# Designing an antibody against an Ectobacillus channel protein

The target is a mechanosensitive ion channel protein from Ectobacillus, possibly just one domain of it. Its site is largely helical, with a few loop residues, and the binder is an antibody Fv.

Target sequence: MRFATERDVDNLIAFLGQADIDGKSIREIYGQFMVVEDENGTITGTIGYEKAGNLGLLRSLVLKSGVDQAQLLYLMQSFFFYLEKQAVEKLYLVTDKKQSVPLFHAFGFEAVEKSDVPHAVNELQHFKRSIERPGSFILCGKTRL

Starting design: VH: EVQLVESGGGLVQPGGSLRLSCAASGFTISRYNMSWVRQAPGKGLEWVSVITFMGSISYADSVKGRFTISRHNSKNTLYLQMNSLRAEDTAVYYCARGYEGVDVWGQGTTVTVSS VL: DIVMTQSPSFLSASVGDRVTITCRASQGDLYNSLAWYQQKPGKAPKLLIYAVSKLYSGVPSRFSGSGSGTEFTLTISSLQPEDFATYYCQQTDLAFVLTFGQGTKLEIK

This is the structural model for those sequences.
Amino acid sequence: MRFATERDVDNLIAFLGQADIDGKSIREIYGQFMVVEDENGTITGTIGYEKAGNLGLLRSLVLKSGVDQAQLLYLMQSFFFYLEKQAVEKLYLVTDKKQSVPLFHAFGFEAVEKSDVPHAVNELQHFKRSIERPGSFILCGKTRL
Amino acid sequence: EVQLVESGGGLVQPGGSLRLSCAASGFTISRYNMSWVRQAPGKGLEWVSVITFMGSISYADSVKGRFTISRHNSKNTLYLQMNSLRAEDTAVYYCARGYEGVDVWGQGTTVTVSS
Amino acid sequence: DIVMTQSPSFLSASVGDRVTITCRASQGDLYNSLAWYQQKPGKAPKLLIYAVSKLYSGVPSRFSGSGSGTEFTLTISSLQPEDFATYYCQQTDLAFVLTFGQGTKLEIK
């Protein structure tokens, strides 16, 4: 597992399995993404964030079916350790996928109301776009206890 | 040397309380998911509770409201506070580290709930 | 709630035999968490296989795991005297709740 480099940008965008909503967004923040690779160097998982001072907004936690739970645990531990080193104290995320809530709860995330979201996070374009989706909700977690 | 050592088991009457301790060495418990797993005499393994490395806690329905998992990070120790004990809580209690499956187990401590 | 059912519950076999134990889950294993443990009387369980098919360090290569979705298999290719034990499958959910099968007791003839 490693941080993405500039050479990974196109592969990272392709891996996320979505039309490039904003190629500039990923191209500007790829260094804030971690990737999981198989034996051939192919990306099989990713996690990233946008920084807003001592706060973060989770981006693009994606895992292929070949990633096991031990790899997921290692990815999340490494990511939270990195966020702590970057002085990120809280991480926010927005999701409309209720199936993922148990996983996020297991990593210490709890639901928060939109009115309780700090201004610095509210101003992030990814946050604004994400909360427009029907059925979306917001979770917040500390990066270290 | 990675090791888990449970203590605090014993004989207790129904309705009583007991606190189990699990001392860890060779690793930092706050970096792993830590569980209690029990085994009644002649029975299989039954998960009791987990505390994740981020501090999220879950309990088996059979113990919810009676048992409390906790950890003391500076002592590198996991705890299980057991209240309102019942005969069906009689078991060997294992401390377990979750990573690549449950890869580290203690030797267990025996809890017997009997009149 | 996930239910794990092992088959058979009891097995008697001879040294050198190929042994197969199956585990069926009421829900699919979304993140390939399925693990197998060996437990000898009076001892703590030991991890054999994790992530469905990955051999844990120090475990003899005669042990192997396979399967997907809701059905999984532990195989011992050539049974040894020290393999007398009870075997458990186990799945971990997204909240890291552990669910164990009821166990399979393997006796050596």
């Amino acid at each position: 597992m490693r941080f993405a480099t500039e050479r990974d940008v196109d592969n990272l965008i392709a891996f996320l399995g979505q039309a490039d909503i904003d190629g500039k967004s990923i191209r500007e923040i790829y260094g804030q993404f971690m990737v999981v690779e198989d034996e051939n160097g192919t990306i099989t998982g990713t996690i990233g964030y946008e920084k807003a001072g001592n706060l973060g907004l989770l981006r693009s936690l994606v895992l292929k079916s070949g990633v096991d739970q031990a790899q997921l645990l290692y990815l999340m531990q490494s990511f939270f350790f990195y966020l702590e080193k970057q002085a990120v104290e809280k991480l926010y995320l927005v999701t409309d996928k209720k199936q993922s809530v148990p996983l996020f709860h297991a990593f210490g995330f709890e639901a928060v109301e939109k009115s309780d979201v700090p201004h610095a996070v509210n101003e992030l374009q990814h946050f604004k776009r994400s909360i427009e989706r029907p059925g979306s909700f917001i979770l917040c977690g500390k990066t270290r206890l | 040397e990675v090791q888990l050592v449970e203590s605090g088991g014993g004989l207790v009457q129904p309705g009583g309380s007991l606190r189990l301790s699990c001392a860890a060495s060779g690793f930092t418990i706050s970096r792993y998911n830590m569980s209690w797993v029990r085994q009644a005499p002649g029975k299989g393994l039954e998960w009791v509770s987990v505390i994740t490395f981020m501090g999220s806690i879950s309990y088996a329905d059979s113990v919810k409201g009676r048992f409390t998992i906790s950890r003391h990070n500076s002592k590198n120790t996991l705890y299980l506070q057991m209240n309102s004990l019942r005969a069906e809580d009689t078991a060997v209690y294992y401390c377990a580290r979750g990573y690549e499956g449950v890869d580290v187990w203690g030797q267990g401590t025996t809890v017997t709930v009997s009149s | 709630d996930i239910v794990m059912t092992q088959s058979p519950s009891f097995l008697s076999a001879s040294v050198g035999d190929r042994v197969t134990i199956t585990c069926r889950a009421s829900q699919g294993d979304l993140y390939n968490s399925l693990a197998w443990y060996q437990q000898k009387p009076g001892k703590a369980p030991k991890l054999l296989i994790y992530a469905v098919s990955k051999l844990y360090s120090g475990v003899p290569s005669r042990f192997s795991g396979s399967g997907s979705g809701t059905e999984f298999t532990l195989t011992i290719s050539s049974l040894q005297p020290e393999d007398f034990a009870t075997y458990y499958c186990q799945q971990t959910d997204l909240a890291f709740v552990l669910t164990f099968g009821q166990g399979t007791k393997l006796e050596i003839k």

The site combines nonpolar residues, including Leu72, Leu73, Leu103, Ala106 and Phe107, with polar ones such as Asp68, Gln69 and Gln77. Antibody residues are marked VH or VL and numbered sequentially along each chain; unmarked residues belong to the target.

Every structure and outcome here comes from computation, not experiment. Each step makes a replacement in the parent, the best design up to that point.

## 1. VL Ser33Tyr

VL Ser33, in CDR-L1, rests against Gln69. What happens when it becomes tyrosine?

Prediction: The variant ranks far lower than the parent, and no reliable binding pose emerges. The space beside Gln69 probably fits a small side chain but not an aromatic ring.

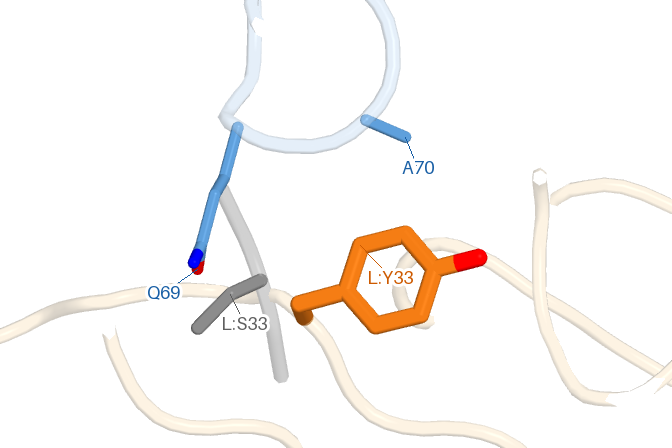
VL Ser33Tyr near Gln69 and Ala70, with the old side chain gray, the new one orange and target residues blue. Each close-up shows one of several predicted models, with close polar atoms joined by dashes; the description keeps to bonds found in a majority of the models.

## 2. VL Leu94Ile

In CDR-L3, VL Leu94 lies against Pro102 and Leu103. How does its isomer isoleucine compare?

Prediction: Predicted binding is much weaker, and the antibody cannot be placed with confidence. Both side chains are hydrophobic, so shape is the likely cause: isoleucine branches nearer the backbone and may fit this patch poorly.

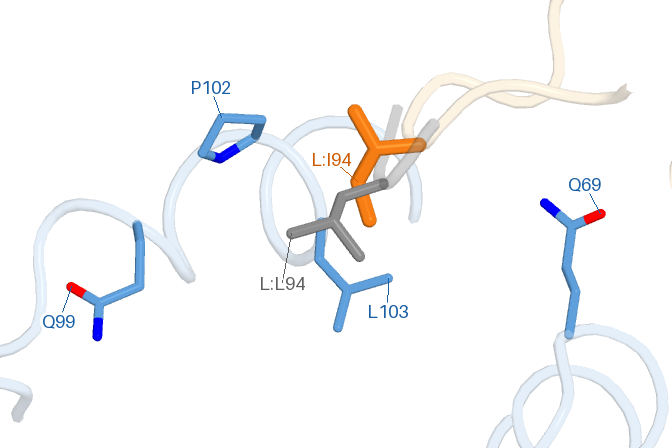
VL Leu94Ile with Gln69, Gln99, Pro102 and Leu103.

## 3. VL Phe96Leu

The ring of VL Phe96, in CDR-L3, touches Gln69, Ala106 and Phe107. What does leucine do here?

Prediction: This design ranks far lower and has no dependable pose. Leucine presumably lacks the reach and flat face that let phenylalanine span these residues.

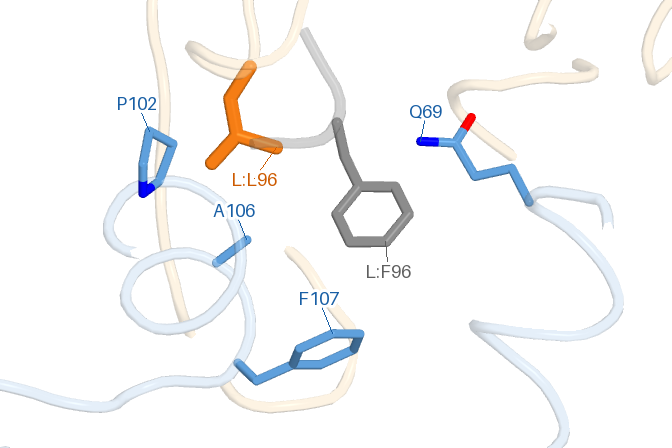
VL Phe96Leu laid onto the parent's pose, with Gln69, Pro102, Ala106 and Phe107.

## 4. VH Tyr99Phe

VH Tyr99, in CDR-H3, leans on Leu73. What follows from removing its hydroxyl?

Prediction: Much weaker binding is predicted, with the arrangement of the complex left uncertain. The hydroxyl appears to matter, although the nonpolar contact with Leu73 does not explain why.

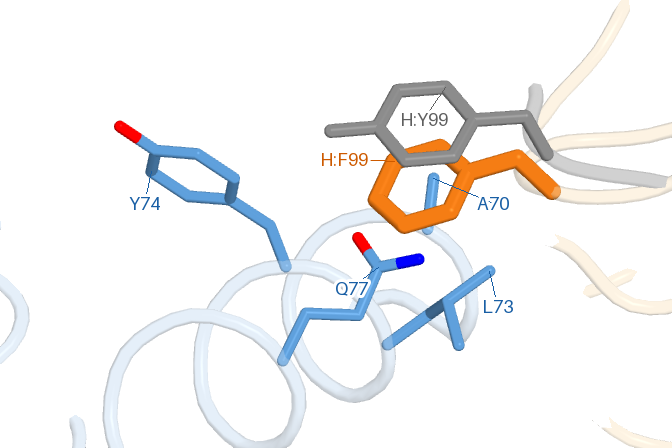
VH Tyr99Phe laid onto the parent's pose, with Ala70, Leu73, Tyr74 and Gln77.

## 5. VH Thr52Trp

VH Thr52, in CDR-H2, sits against Ala106 and hydrogen-bonds to its backbone. How does tryptophan fare?

Prediction: It ranks far lower, yielding no trustworthy pose. Tryptophan lacks threonine's hydroxyl and is probably too bulky to sit so close to the target backbone.

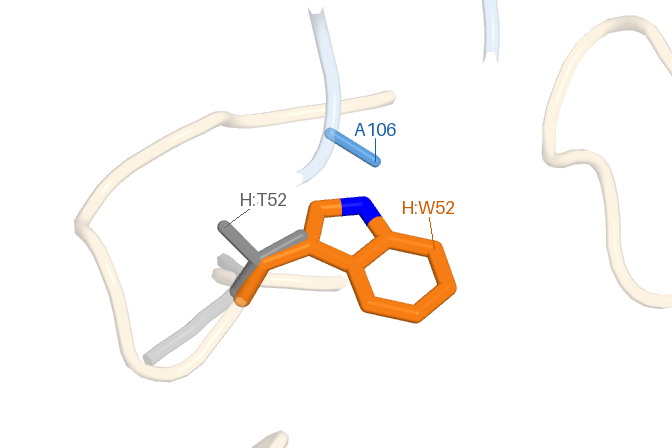
VH Thr52Trp laid onto the parent's pose, beside Ala106.

## 6. VL Tyr31Phe

VL Tyr31, in CDR-L1, contacts Gln69 and Leu72, and its backbone hydrogen-bonds to that of Gln69. What is the effect of phenylalanine?

Prediction: The variant ranks higher and becomes the parent. VL Phe31 keeps the backbone bond, and its ring now meets Leu72 and Leu103. Shedding the hydroxyl plausibly suits these nonpolar neighbours.

Other contacts shift too and may contribute. VH Tyr99 reaches Ala70, VL Phe96 reaches Leu103, and VL Thr92 gains a hydrogen bond to Gln69. Meanwhile, Gln69 loses its contact with VL Ser33 and its bond to the VL Asp93 backbone, and VL Leu94 leaves Pro102.

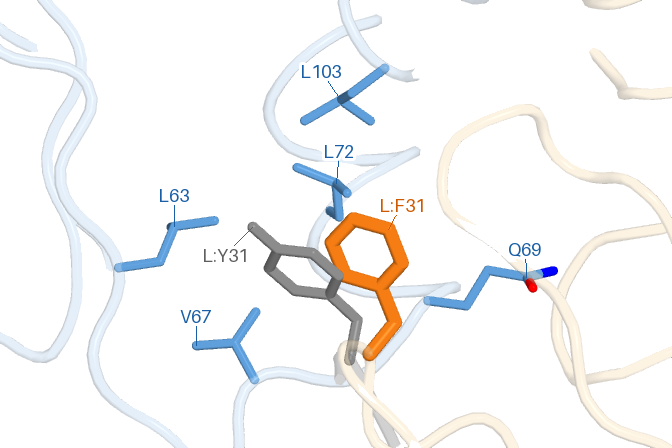
VL Tyr31Phe among Leu63, Val67, Gln69, Leu72 and Leu103.

## 7. VH Arg31Leu

VH Arg31, in CDR-H1, hydrogen-bonds to Gln77 through its own backbone. What if its side chain becomes leucine?

Prediction: Computed binding is far weaker, and no convincing pose is found. Leucine could make the same backbone bond, so that contact offers no explanation. The position may prefer a polar or positively charged side chain.

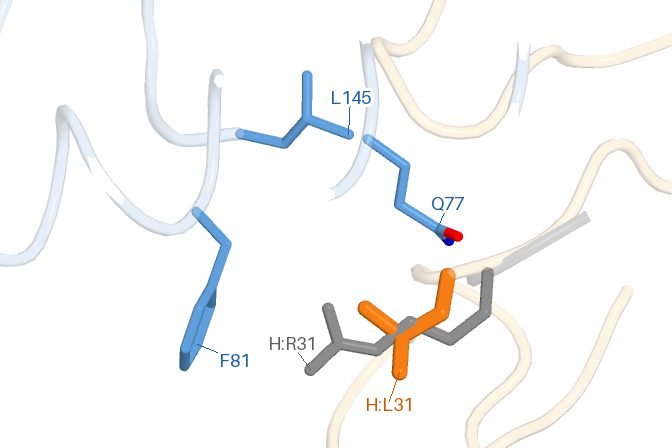
VH Arg31Leu with Gln77, Phe81 and Leu145.

## 8. VH Ser58Asn

VH Ser58, in CDR-H2, makes no consistent contact with the target. Where does an asparagine variant rank?

Prediction: It ranks about level with the parent, which is retained. Asparagine also finds no lasting partner, so this exchange of polar side chains probably leaves the interface alone.

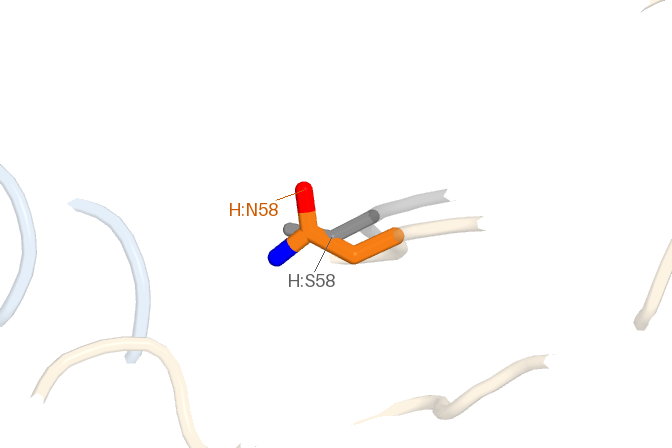
VH Ser58Asn, with no target residue near enough to be drawn.

## 9. VH Arg31Asn

The parent still has VH Arg31 and its backbone bond to Gln77. How does asparagine perform there?

Prediction: The design ranks lower, so arginine stays. The bond to Gln77 survives, while VL Asn32 loses contact with Asp68. The setback is milder than with leucine, suggesting that polarity helps and that arginine's charge or length adds something more.

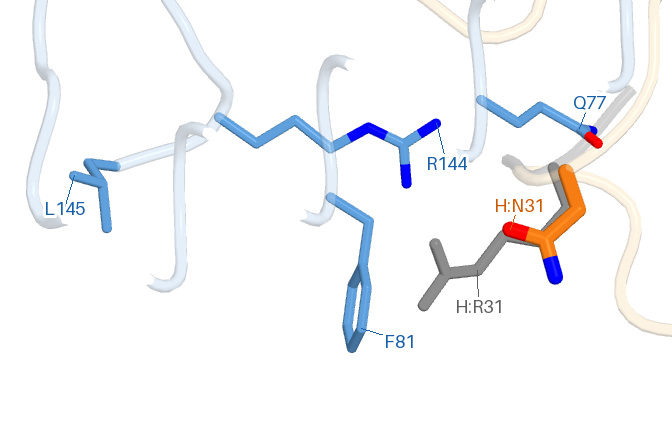
VH Arg31Asn with Gln77, Phe81, Arg144 and Leu145.

## 10. VL Leu94Asp

VL Leu94 now rests on Leu103. What does aspartate change?

Prediction: Modelled binding becomes much weaker, without a reliable pose. Burying a charge against a leucine is likely costly. Taken with step 2, this suggests that the position needs both leucine's hydrophobicity and its shape.

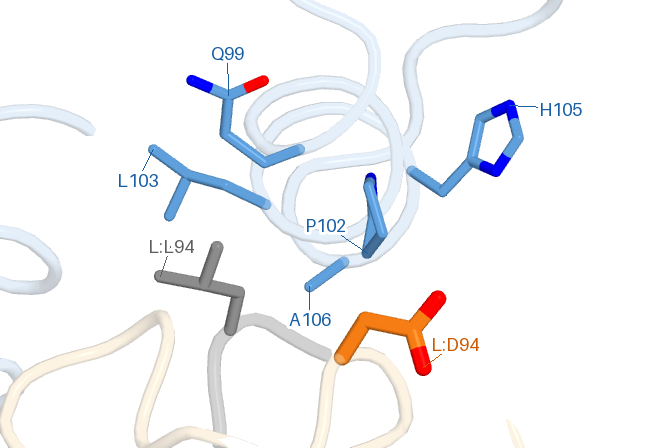
VL Leu94Asp with Gln99, Pro102, Leu103, His105 and Ala106.

## 11. VH Ser56Asp

VH Ser56, in CDR-H2, touches Ala106 and hydrogen-bonds to the backbone of His105. How does the design respond to aspartate?

Prediction: It ranks far lower, and its placement on the target is unresolved. Serine can donate a hydrogen bond to a backbone carbonyl, whereas charged aspartate cannot and may be repelled.

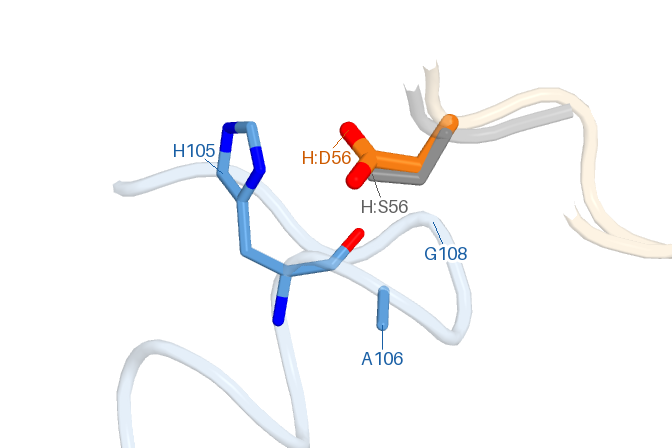
VH Ser56Asp beside His105, Ala106 and Gly108.

## 12. VL Ala95Leu

VL Ala95, in CDR-L3, only grazes Pro102 and Ala106. What comes of enlarging it to leucine?

Prediction: The result is far weaker predicted binding and no credible pose. Light contact need not mean spare room, and leucine may crowd the target or disturb the adjacent VL Leu94 and VL Phe96.

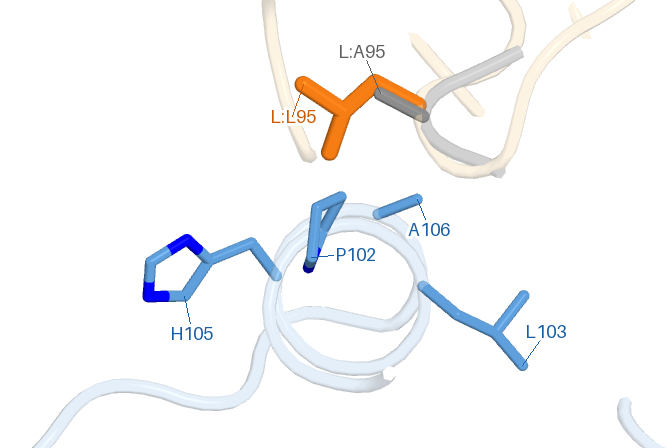
VL Ala95Leu laid onto the parent's pose, with Pro102, Leu103, His105 and Ala106.

## 13. VH Met54Ala

VH Met54, in CDR-H2, contacts Phe80, Phe107 and Leu145 in the parent. What happens on shortening it to alanine?

Prediction: Predicted binding is stronger, and the replacement is carried forward. VH Ala54 touches only Phe107, and VL Asn32 loses contact with Asp68. These losses do not explain the gain; perhaps the long, flexible methionine is costly to hold in place.

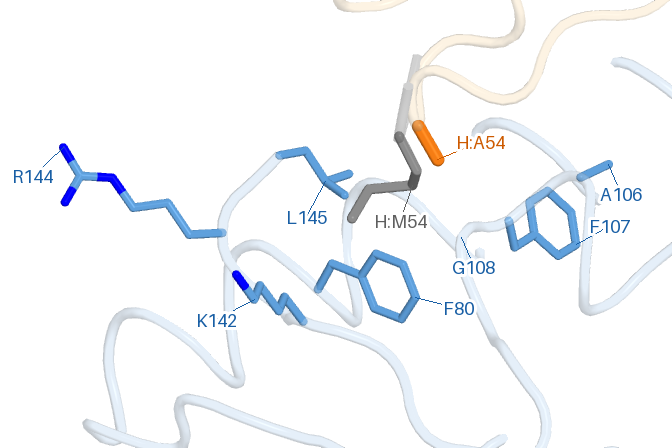
VH Met54Ala with nearby target residues including Phe80, Phe107 and Leu145.

## 14. VL Phe31Leu

VL Phe31 lies against Leu72 and Leu103. How does leucine compare with the ring?

Prediction: The leucine variant ranks higher and is kept. VL Leu31 merely brushes Val67, Asp68, Gln69 and Leu72, so its contacts do not account for the improvement. The trend from tyrosine through phenylalanine to leucine suggests that a smaller nonpolar side chain is easier to accommodate here.

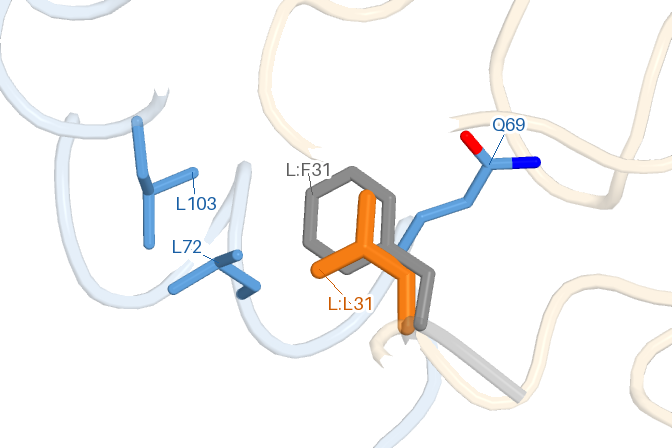
VL Phe31Leu with Gln69, Leu72 and Leu103.

## The resulting design

The best design carries VH Met54Ala/VL Tyr31Leu. It ranks far higher than the start, and its interface is predicted with moderate confidence.

Final design: VH: EVQLVESGGGLVQPGGSLRLSCAASGFTISRYNMSWVRQAPGKGLEWVSVITFAGSISYADSVKGRFTISRHNSKNTLYLQMNSLRAEDTAVYYCARGYEGVDVWGQGTTVTVSS VL: DIVMTQSPSFLSASVGDRVTITCRASQGDLLNSLAWYQQKPGKAPKLLIYAVSKLYSGVPSRFSGSGSGTEFTLTISSLQPEDFATYYCQQTDLAFVLTFGQGTKLEIK

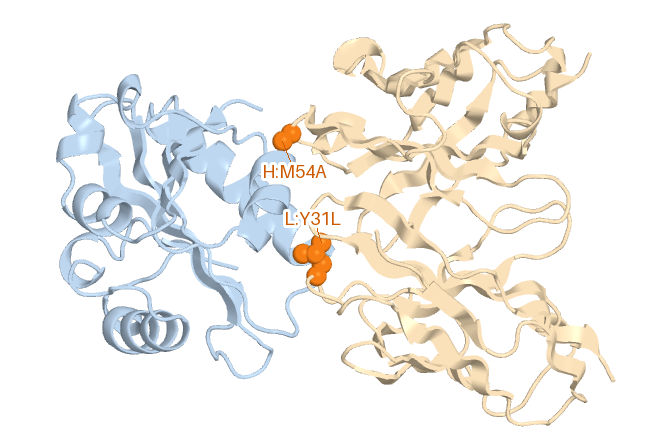
The final complex, with the target pale blue, the antibody pale orange and side chains that differ from the start as orange spheres.

## What this target wants

The predictions favor closely fitted hydrophobic contacts: VL Leu94 on Leu103, VL Phe96 across Leu103, Ala106 and Phe107, and VH Tyr99 on Ala70 and Leu73. Even conservative replacements at these positions rank far lower. VH Phe53 also spans Leu73 and Phe107, though no step tests it.

For polar contacts, they favor small hydroxyl side chains, VH Thr52 and VH Ser56, bonding to the backbone at Ala106 and His105 respectively, along with VH Arg31 near Gln77. VL Lys54 forms a modelled salt bridge with Asp68, also untested.

They disfavor added bulk at VL Ser33, VL Ala95 and VH Thr52, and negative charge at VL Leu94 and VH Ser56. At VH 54 and VL 31 they prefer alanine and leucine to the larger originals, so more contact does not always mean stronger predicted binding.